# Minibinder design against a DUF3301 domain-containing protein

The target is a DUF3301 domain-containing protein from Alteromonadaceae.

Target sequence: MLWGTLWLLLAFAVIAHFWTLRGISERAFTLANQYCDKHNLQFISLARIKTRPAWSRGKLTWYNEYAFEFSGNGEDASIGHLILIGHQLKDIAMPAYRI

Starting binder sequence: HHHHELLIQKIIIIIMLRIMMRMIRKSIKMKKEMLKILEKNIKKAKKNGNPRIYRKLKRNYNRIKEEIKELKILLKIVKKLLIIVEHQ

Predicted structure:
């Protein structure tokens, strides 16, 4: 009977899905730090705000939006946003901040 | 009939467990790189005398360190399961 095998494959697909999201978050952390280093900003933290299925270039993929905390002057923390489609950086949105 | 299904299920479980181990090891490696980044930023905050930023960075560093410990425990569990399944 193949029902048990079908359940195993489904469980694996679910686990693989969540593991993929974890990998995207790890890449987002690195990208946020690279951006901060490039712009002489101090990277503090990253958090995932939003995740949803997305359609990009004729393919079903994942939209992930991250908030990252940074400091330009060391006194205050500001919040920027990182948007990834799959593992690709789509956009970085920065607030207006004053040094 | 039933015996063939159990053999197929055993093979699938082994493949799943091996893939999970690879993914866990990759995540541990990536999180160790994240710790190096945070260590650098902690040193910078300490040098600048920014206790608020220092505490936030240290909290984040400790959180990722705990995540690595949890992943190492998960890796051990998966290794044990693989051995059990392979010896059935």
């Amino acid at each position: 009977m193949l029902w048990g095998t079908l359940w195993l494959l489904l469980a694996f697909a679910v686990i693989a899905h969540f593991w993929t999201l974890r990998g995207i978050s790890e890449r987002a952390f690195t990208l946020a730090n690279q951006y901060c280093d490039k712009h002489n900003l101090q990277f503090i933290s990253l958090a995932r705000i939003k995740t949803r299925p997305a359609w990009s270039r004729g393919k079903l993929t994942w939209y992930n939006e991250y908030a990252f905390e940074f400091s330009g002057n060391g006194e205050d923390a500001s919040i920027g946003h990182l948007i990834l489609i799959g593992h690709q950086l789509k956009d970085i949105a920065m607030p207006a901040y004053r040094i | 009939h039933h015996h063939h299904e159990l053999l197929i299920q055993k093979i699938i479980i082994i493949i799943m467990l091996r893939i999970m181990m690879r993914m866990i090891r990759k995540s541990i490696k990536m999180k160790k790189e994240m710790l190096k980044i945070l260590e650098k930023n902690i040193k910078k905050a300490k040098k600048n005398g920014n206790p608020r930023i220092y505490r936030k960075l240290k909290r984040n560093y400790n959180r990722i360190k705990e995540e690595i410990k949890e992943l190492k425990i998960l890796l051990k569990i998966v290794k044990k399961l693989l051995i059990i399944v392979e010896h059935q």

All structures and binding effects described here come from a prediction model, not from experiments.

## The binder's first helix

The A45S mutant is predicted to bind better than the starting design. Binder residue 45 only grazes target Gln42, whether as alanine or serine, while far along the helix binder Gln9 gains a hydrogen bond to target Thr5. A hydroxyl may suit this polar edge, but the local contacts do not explain the gain. The mutant becomes the best design so far.

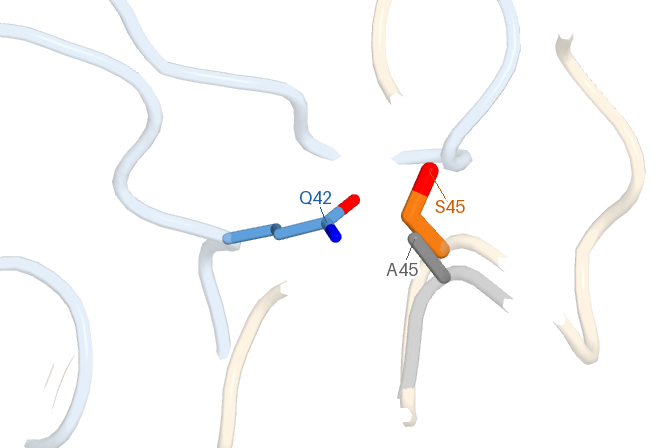
A45S beside target Gln42, with the old side chain gray, the new one orange and target residues blue. The close-ups each come from a single predicted structure, whose polar contacts are dashed; the discussion ignores those that don't recur across predictions.

The I13L substitution is predicted to be neutral. Binder Ile13 packs against target Leu8, whereas leucine only brushes it. Close packing here may matter little if the side chain stays hydrophobic. Ile13 is retained.

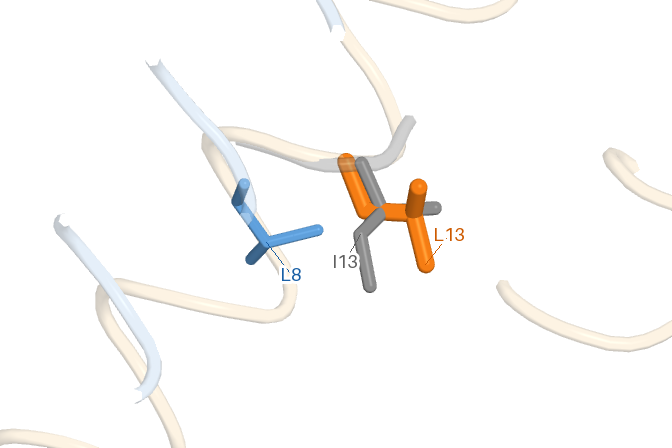
I13L and target Leu8.

## Both binder helices and the loop between them

Combining M34V with N50K is predicted to be strongly deleterious. In the best design so far, binder Met34 lies against target Glu26 and Phe29, and binder Asn50, in the loop, touches target Glu75 and hydrogen-bonds to its backbone. The mutant cannot be placed reliably on the target, so its contacts are unknown. Valine has less reach than methionine and is less suited to a helix, but either substitution could be responsible. Neither is kept.

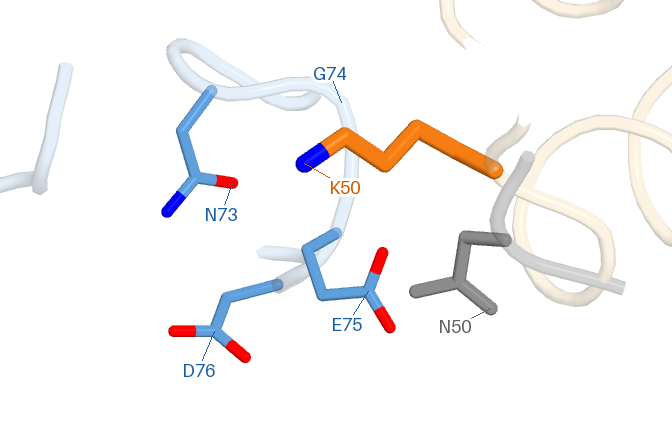
N50K with target Asn73, Gly74, Glu75 and Asp76.

With L57T and L74I, the design is predicted to bind worse. Binder Leu57 packs against Ile44 in a target strand, which the smaller, more polar threonine hardly reaches. Binder residue 74 loses its faint contact with target Trp19, and binder Ile64 comes away from target Phe29. Reduced hydrophobic packing is a plausible cause, though the two effects cannot be separated. Both leucines stay.

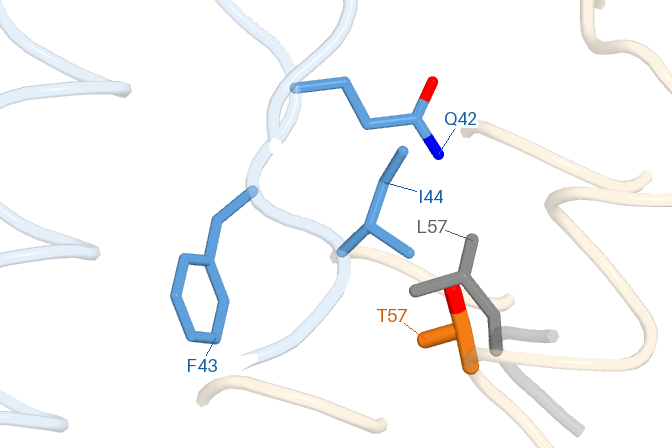
L57T with target Gln42, Phe43 and Ile44.

L38V leaves the score about level. Valine packs against target Phe29 as binder Leu38 does, suggesting that a smaller aliphatic group is enough. Elsewhere, binder Gln9 packs against target Thr5 and binder Lys44 gains a salt bridge to target Asp37, while binder Ile64 loses target Phe29. The substitution is not adopted.

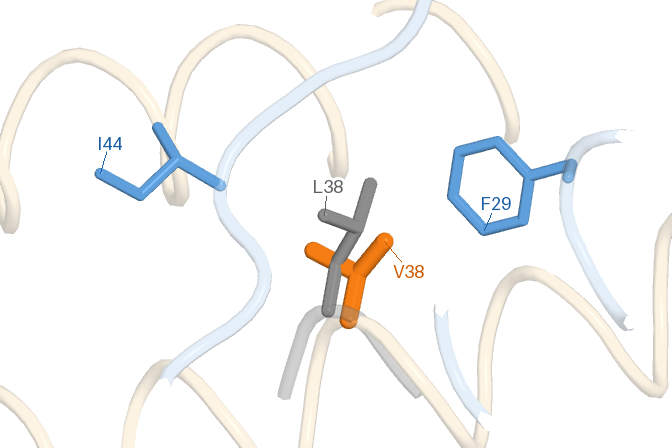
L38V with target Phe29 and Ile44.

The mutant carrying Q9L and K40H is inferior by the score. Binder Gln9 hydrogen-bonds to target Thr5, but leucine cannot, and only skims target Thr5 and Leu8. Binder Lys40 forms a salt bridge with target Asp37, whereas the shorter, mostly uncharged histidine makes no lasting contact. Either polar loss could account for the drop, and both original residues remain.

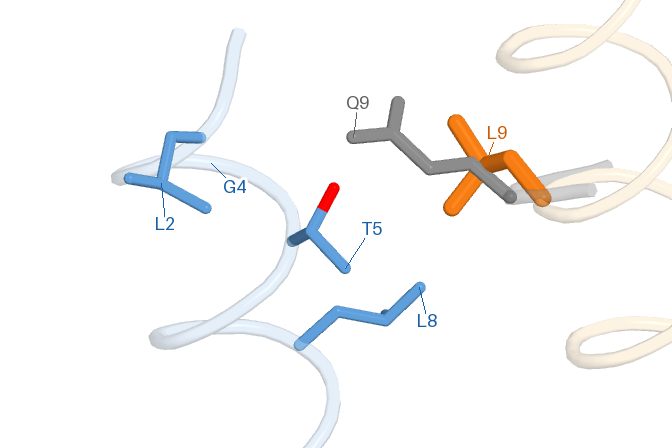
Q9L with target Leu2, Gly4, Thr5 and Leu8.

On its own, I53Q is predicted to be deleterious. Binder Ile53 packs against target Ile44 and the loop residues Gly74 and Glu75. Glutamine keeps the contact with target Ile44 and adds a hydrogen bond to target Gln42, but no longer packs against the loop. Binder Asn50 also gains a bond to the backbone of target Gly74. The new hydrogen bonds apparently do not make up for the lost nonpolar packing, so Ile53 stays.

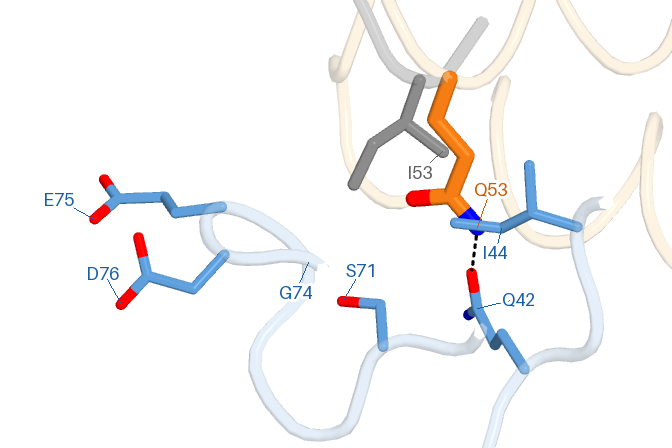
I53Q with target Gln42, Ile44, Ser71, Gly74, Glu75 and Asp76.

Together, I24W and M34E are predicted to bind worse. Tryptophan at binder position 24 packs against target Trp19, as isoleucine does. Glutamate at position 34 still touches target Phe29 but loses target Glu26, whose negative charge may repel it. Binder Ser27 gains contact with target Arg22, but binder Lys31 loses its salt bridge to target Glu26, binder Leu38 its packing on target Phe29, and binder Asn41 its hydrogen bond to target Asn33. This stretch seems to sit less well, though neither substitution can be singled out. Both are dropped.

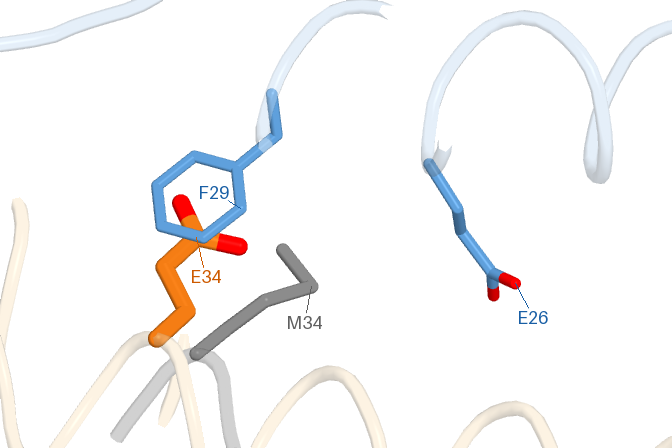
M34E with target Glu26 and Phe29.

Pairing L57F with L71F gives a mutant far inferior by the score. Binder Leu57 and Leu71 normally rest against target Ile44 and Trp19, respectively. With phenylalanine at both, the model finds no dependable binding arrangement. A rigid ring may fit poorly at either site or disturb packing between the binder's helices. The leucines are retained.

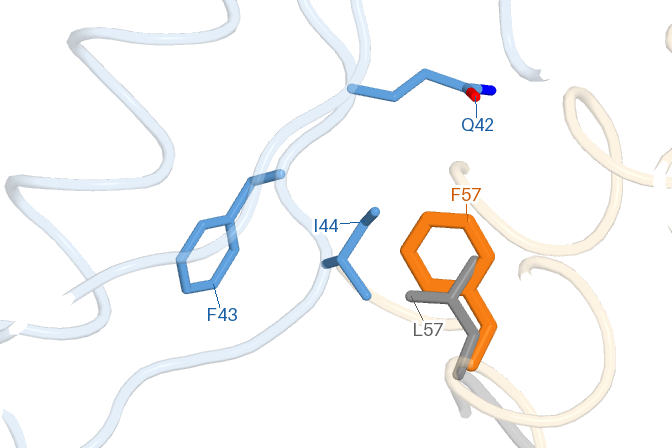
L57F with target Gln42, Phe43 and Ile44.

The E5A and L57A mutant is predicted to bind far worse. Binder Glu5 makes only a glancing contact with target Leu2, while binder Leu57 packs against target Ile44. The mutant's position on the target is too uncertain to read contacts from. Threonine, phenylalanine and alanine at position 57 all appear in inferior mutants, which suggests that leucine's size and shape matter, although each comes with a second substitution. The best design so far is unchanged.

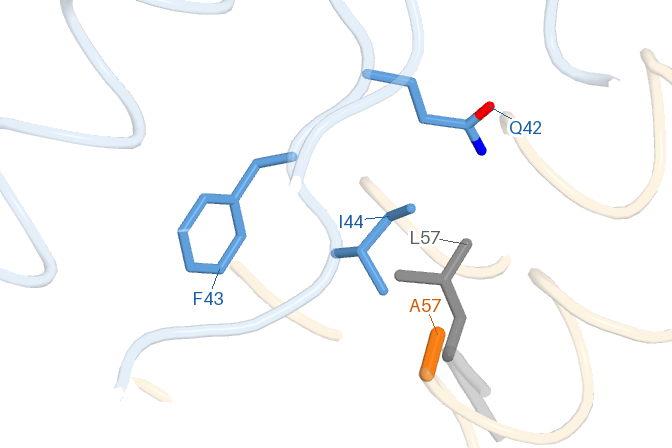
L57A with target Gln42, Phe43 and Ile44.

## The face along the target's helices

S27V alone is predicted to be strongly deleterious. Binder Ser27 hydrogen-bonds to target Glu26, and with valine the complex is no longer modelled with confidence. Valine has no hydroxyl and would put a branched nonpolar group beside a carboxylate, so the lost bond, the added bulk or both may be responsible. Ser27 stays.

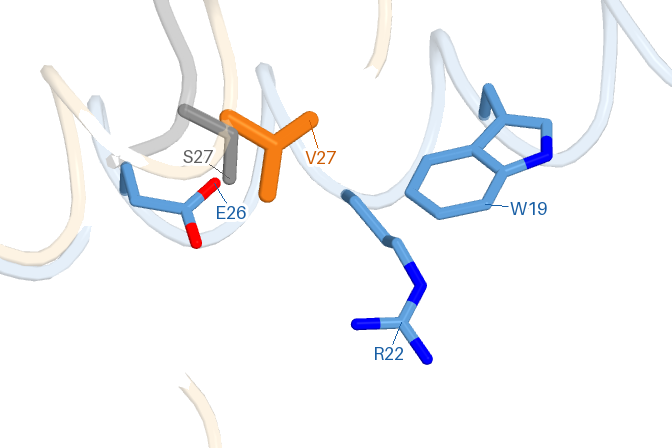
S27V with target Trp19, Arg22 and Glu26.

M16Q with K44R is predicted to be beneficial. Glutamine at binder position 16 preserves methionine's packing against target Phe12 and adds a hydrogen bond to the backbone of target Leu8. Binder Lys44 only grazes target Asp37 and Gln42, whereas arginine packs against target Gln42 and hydrogen-bonds to the backbone of target Leu41. Binder His2 and Met20 also gain contact with target Met1 and Phe12, respectively. Both new side chains combine packing with a backbone bond, so either or both may supply the gain. This mutant, which also carries A45S, is now the best design so far.

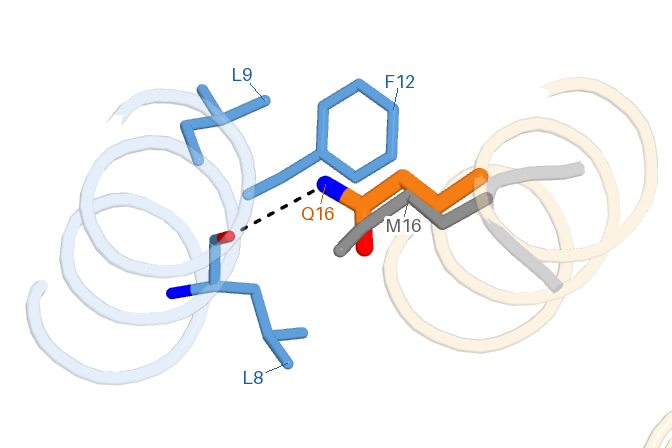
M16Q with target Leu8, Leu9 and Phe12.

Adding I13M and L38Y is predicted to be deleterious. Methionine at binder position 13 keeps the contact with target Leu8, and tyrosine at 38 reaches target Phe43 as well as Phe29. However, binder His2, Met20 and Lys31 lose their packing against target Met1, Phe12 and Glu26, respectively. The larger ring may shift the helix, although the methionine could also contribute. Neither is carried forward.

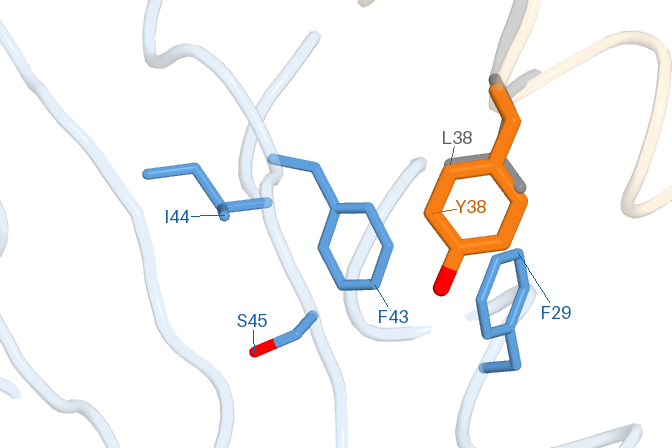
L38Y with target Phe29, Phe43, Ile44 and Ser45.

The single mutant M34F is predicted to bind worse. Phenylalanine touches target Glu26 and Phe29, just as binder Met34 does, but binder Lys31 loses both its packing and its salt bridge with target Glu26. Binder Met20 moves from target Phe12 to Ile15, and binder Leu38 gains target Phe43. Methionine's long, flexible, uncharged side chain may fit here without displacing its neighbours, a reading consistent with the valine and glutamate mutants too. Met34 is retained.

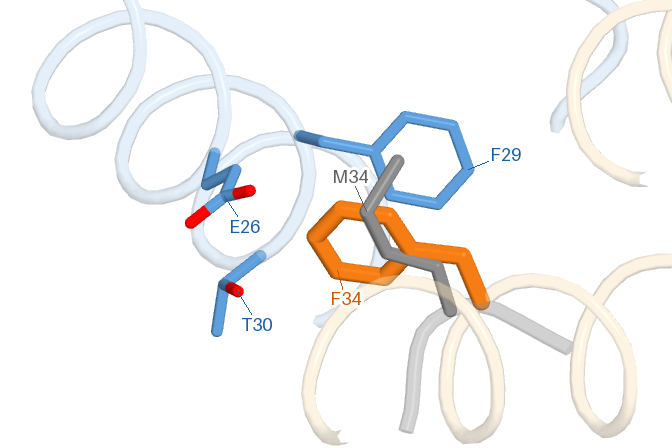
M34F with target Glu26, Phe29 and Thr30.

E5H combined with L38F is inferior by the score. Histidine at binder position 5 packs against target Met1, as glutamate does in the best design so far. Phenylalanine at 38 adds target Phe43 to the Phe29 contact, but binder Lys31 and Met34 stop packing against target Glu26, and binder Asn41 loses its hydrogen bond to target Asn33. With valine tolerated and both aromatics appearing in inferior mutants, position 38 may have little spare room, though neither ring is tested alone. Both substitutions are discarded.

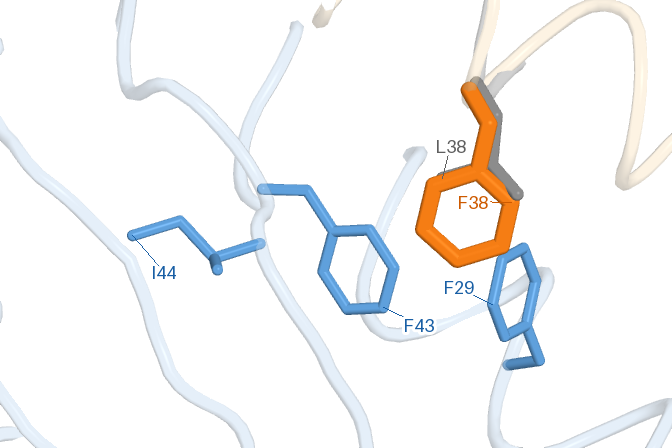
L38F with target Phe29, Phe43 and Ile44.

The K26R and M30A mutant is predicted to bind better. Binder residue 26 makes no consistent target contact as lysine or arginine, and alanine at binder position 30 still packs against target Glu26. Alanine may ease crowding there or stabilise the helix, but the contacts neither explain the gain nor show which substitution provides it. Both join the best design so far.

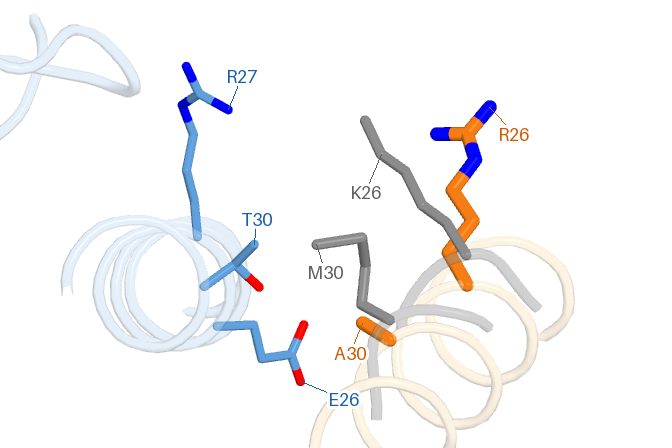
M30A and K26R with target Glu26, Arg27 and Thr30.

## The binder's loop and outlying contacts

Q16Y with N50S is predicted to be deleterious. Tyrosine at binder position 16 packs against target Phe12 but lacks glutamine's bond to the backbone of target Leu8. Serine at binder position 50 trades asparagine's contacts with target Glu75 for a backbone-to-backbone hydrogen bond with target Gly74. Some contacts form elsewhere, including binder Ile12 with target Leu8, but binder Met20 and Lys56 stop packing against target Phe12 and Glu69, respectively. The lost glutamine bond is one possible cause, and neither substitution is kept.

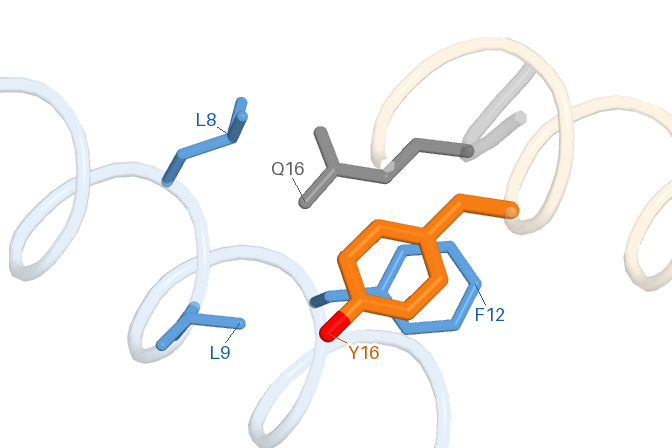
Q16Y with target Leu8, Leu9 and Phe12.

N50S together with N60Q is predicted to be neutral. Binder Ser50 bonds to the backbone of target Gly74 instead of Glu75. Glutamine at binder position 60 keeps asparagine's hydrogen bond to the backbone of target Ile44 and also touches target Ser45, while binder Ile64 loses target Phe29. The apparent tolerance of Ser50 points to Q16Y as the likelier liability in the previous mutant. The best design so far stands.

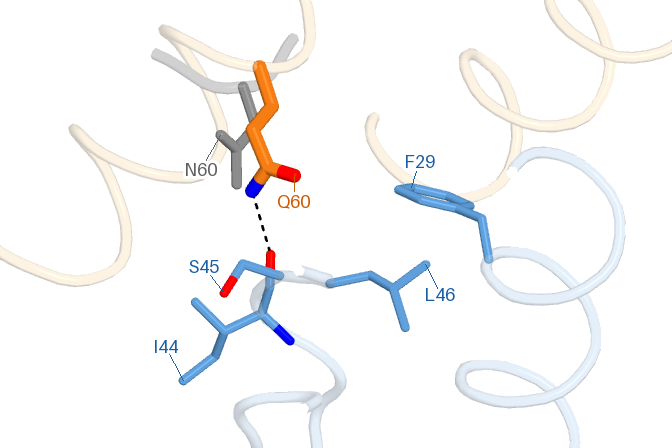
N60Q with target Phe29, Ile44, Ser45 and Leu46.

Combining K58M and N60Q makes no clear difference to the score. Binder residue 58 has no persistent target contact as lysine or methionine. Binder Gln60 again bonds to the backbone of target Ile44 and touches target Ser45, suggesting that either amide can serve here. Neither substitution is adopted.

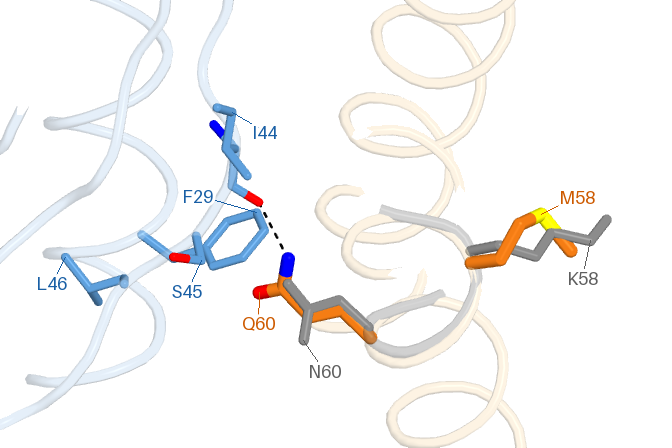
N60Q and K58M with target Phe29, Ile44, Ser45 and Leu46.

## The overall interface

The best design overall carries M16Q, K26R, M30A, K44R and A45S. It is predicted to bind far better than the starting design, and its interface is modelled with confidence.

Final binder sequence: HHHHELLIQKIIIIIQLRIMMRMIRRSIKAKKEMLKILEKNIKRSKKNGNPRIYRKLKRNYNRIKEEIKELKILLKIVKKLLIIVEHQ

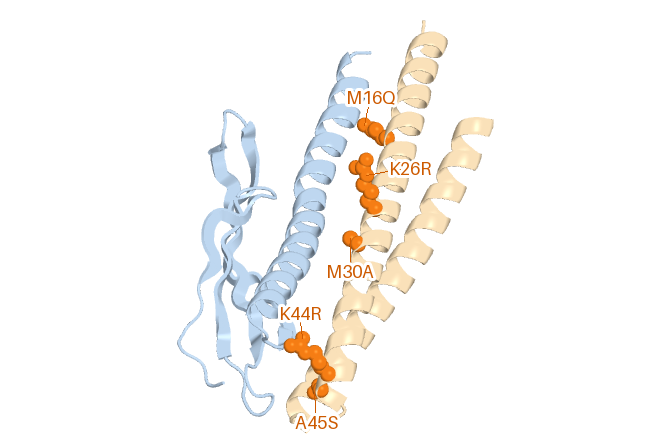
The final complex, with the target pale blue, the binder pale orange and the side chains that differ from the start shown as orange spheres.

The predictions favor a long binder helix that covers the target's exposed hydrophobic residues with aliphatic side chains. Binder Ile12 and Ile13 meet target Leu9 and Leu8, and binder Ile19 and Met20 meet target Phe12. Binder Met23 and Ile24, joined by Leu71 from the second helix, cover target Trp19. Target Phe29 is best served by methionine at binder position 34 and leucine or valine at 38, with binder Ile37 and Ile64 alongside. Target Ile44 appears to need nonpolar partners such as binder Ile53 and Leu57.

Among the polar contacts, the clearest predicted preference is for serine over valine at binder position 27, where it hydrogen-bonds to target Glu26 next to the salt bridge from binder Lys31. The favored design also pairs binder Lys40 with target Asp37, binder Asn41 with target Asn33 and binder Lys56 with target Glu69. Binder Gln16, Arg44, Asn50 and Asn60 bond to the target's backbone, with serine apparently tolerated at 50 and glutamine at 60. Small residues at binder positions 30 and 45 accompany predicted gains, for reasons the contacts leave open.

The predictions argue against valine at binder position 27, phenylalanine at 34 and glutamine at 53, each tested alone. Evidence from paired substitutions also cautions against aromatic rings at 16 and 38, valine or glutamate at 34, and replacing Leu57. An added local contact is not enough for a predicted gain, particularly when the contacts around target Glu26 are lost in exchange.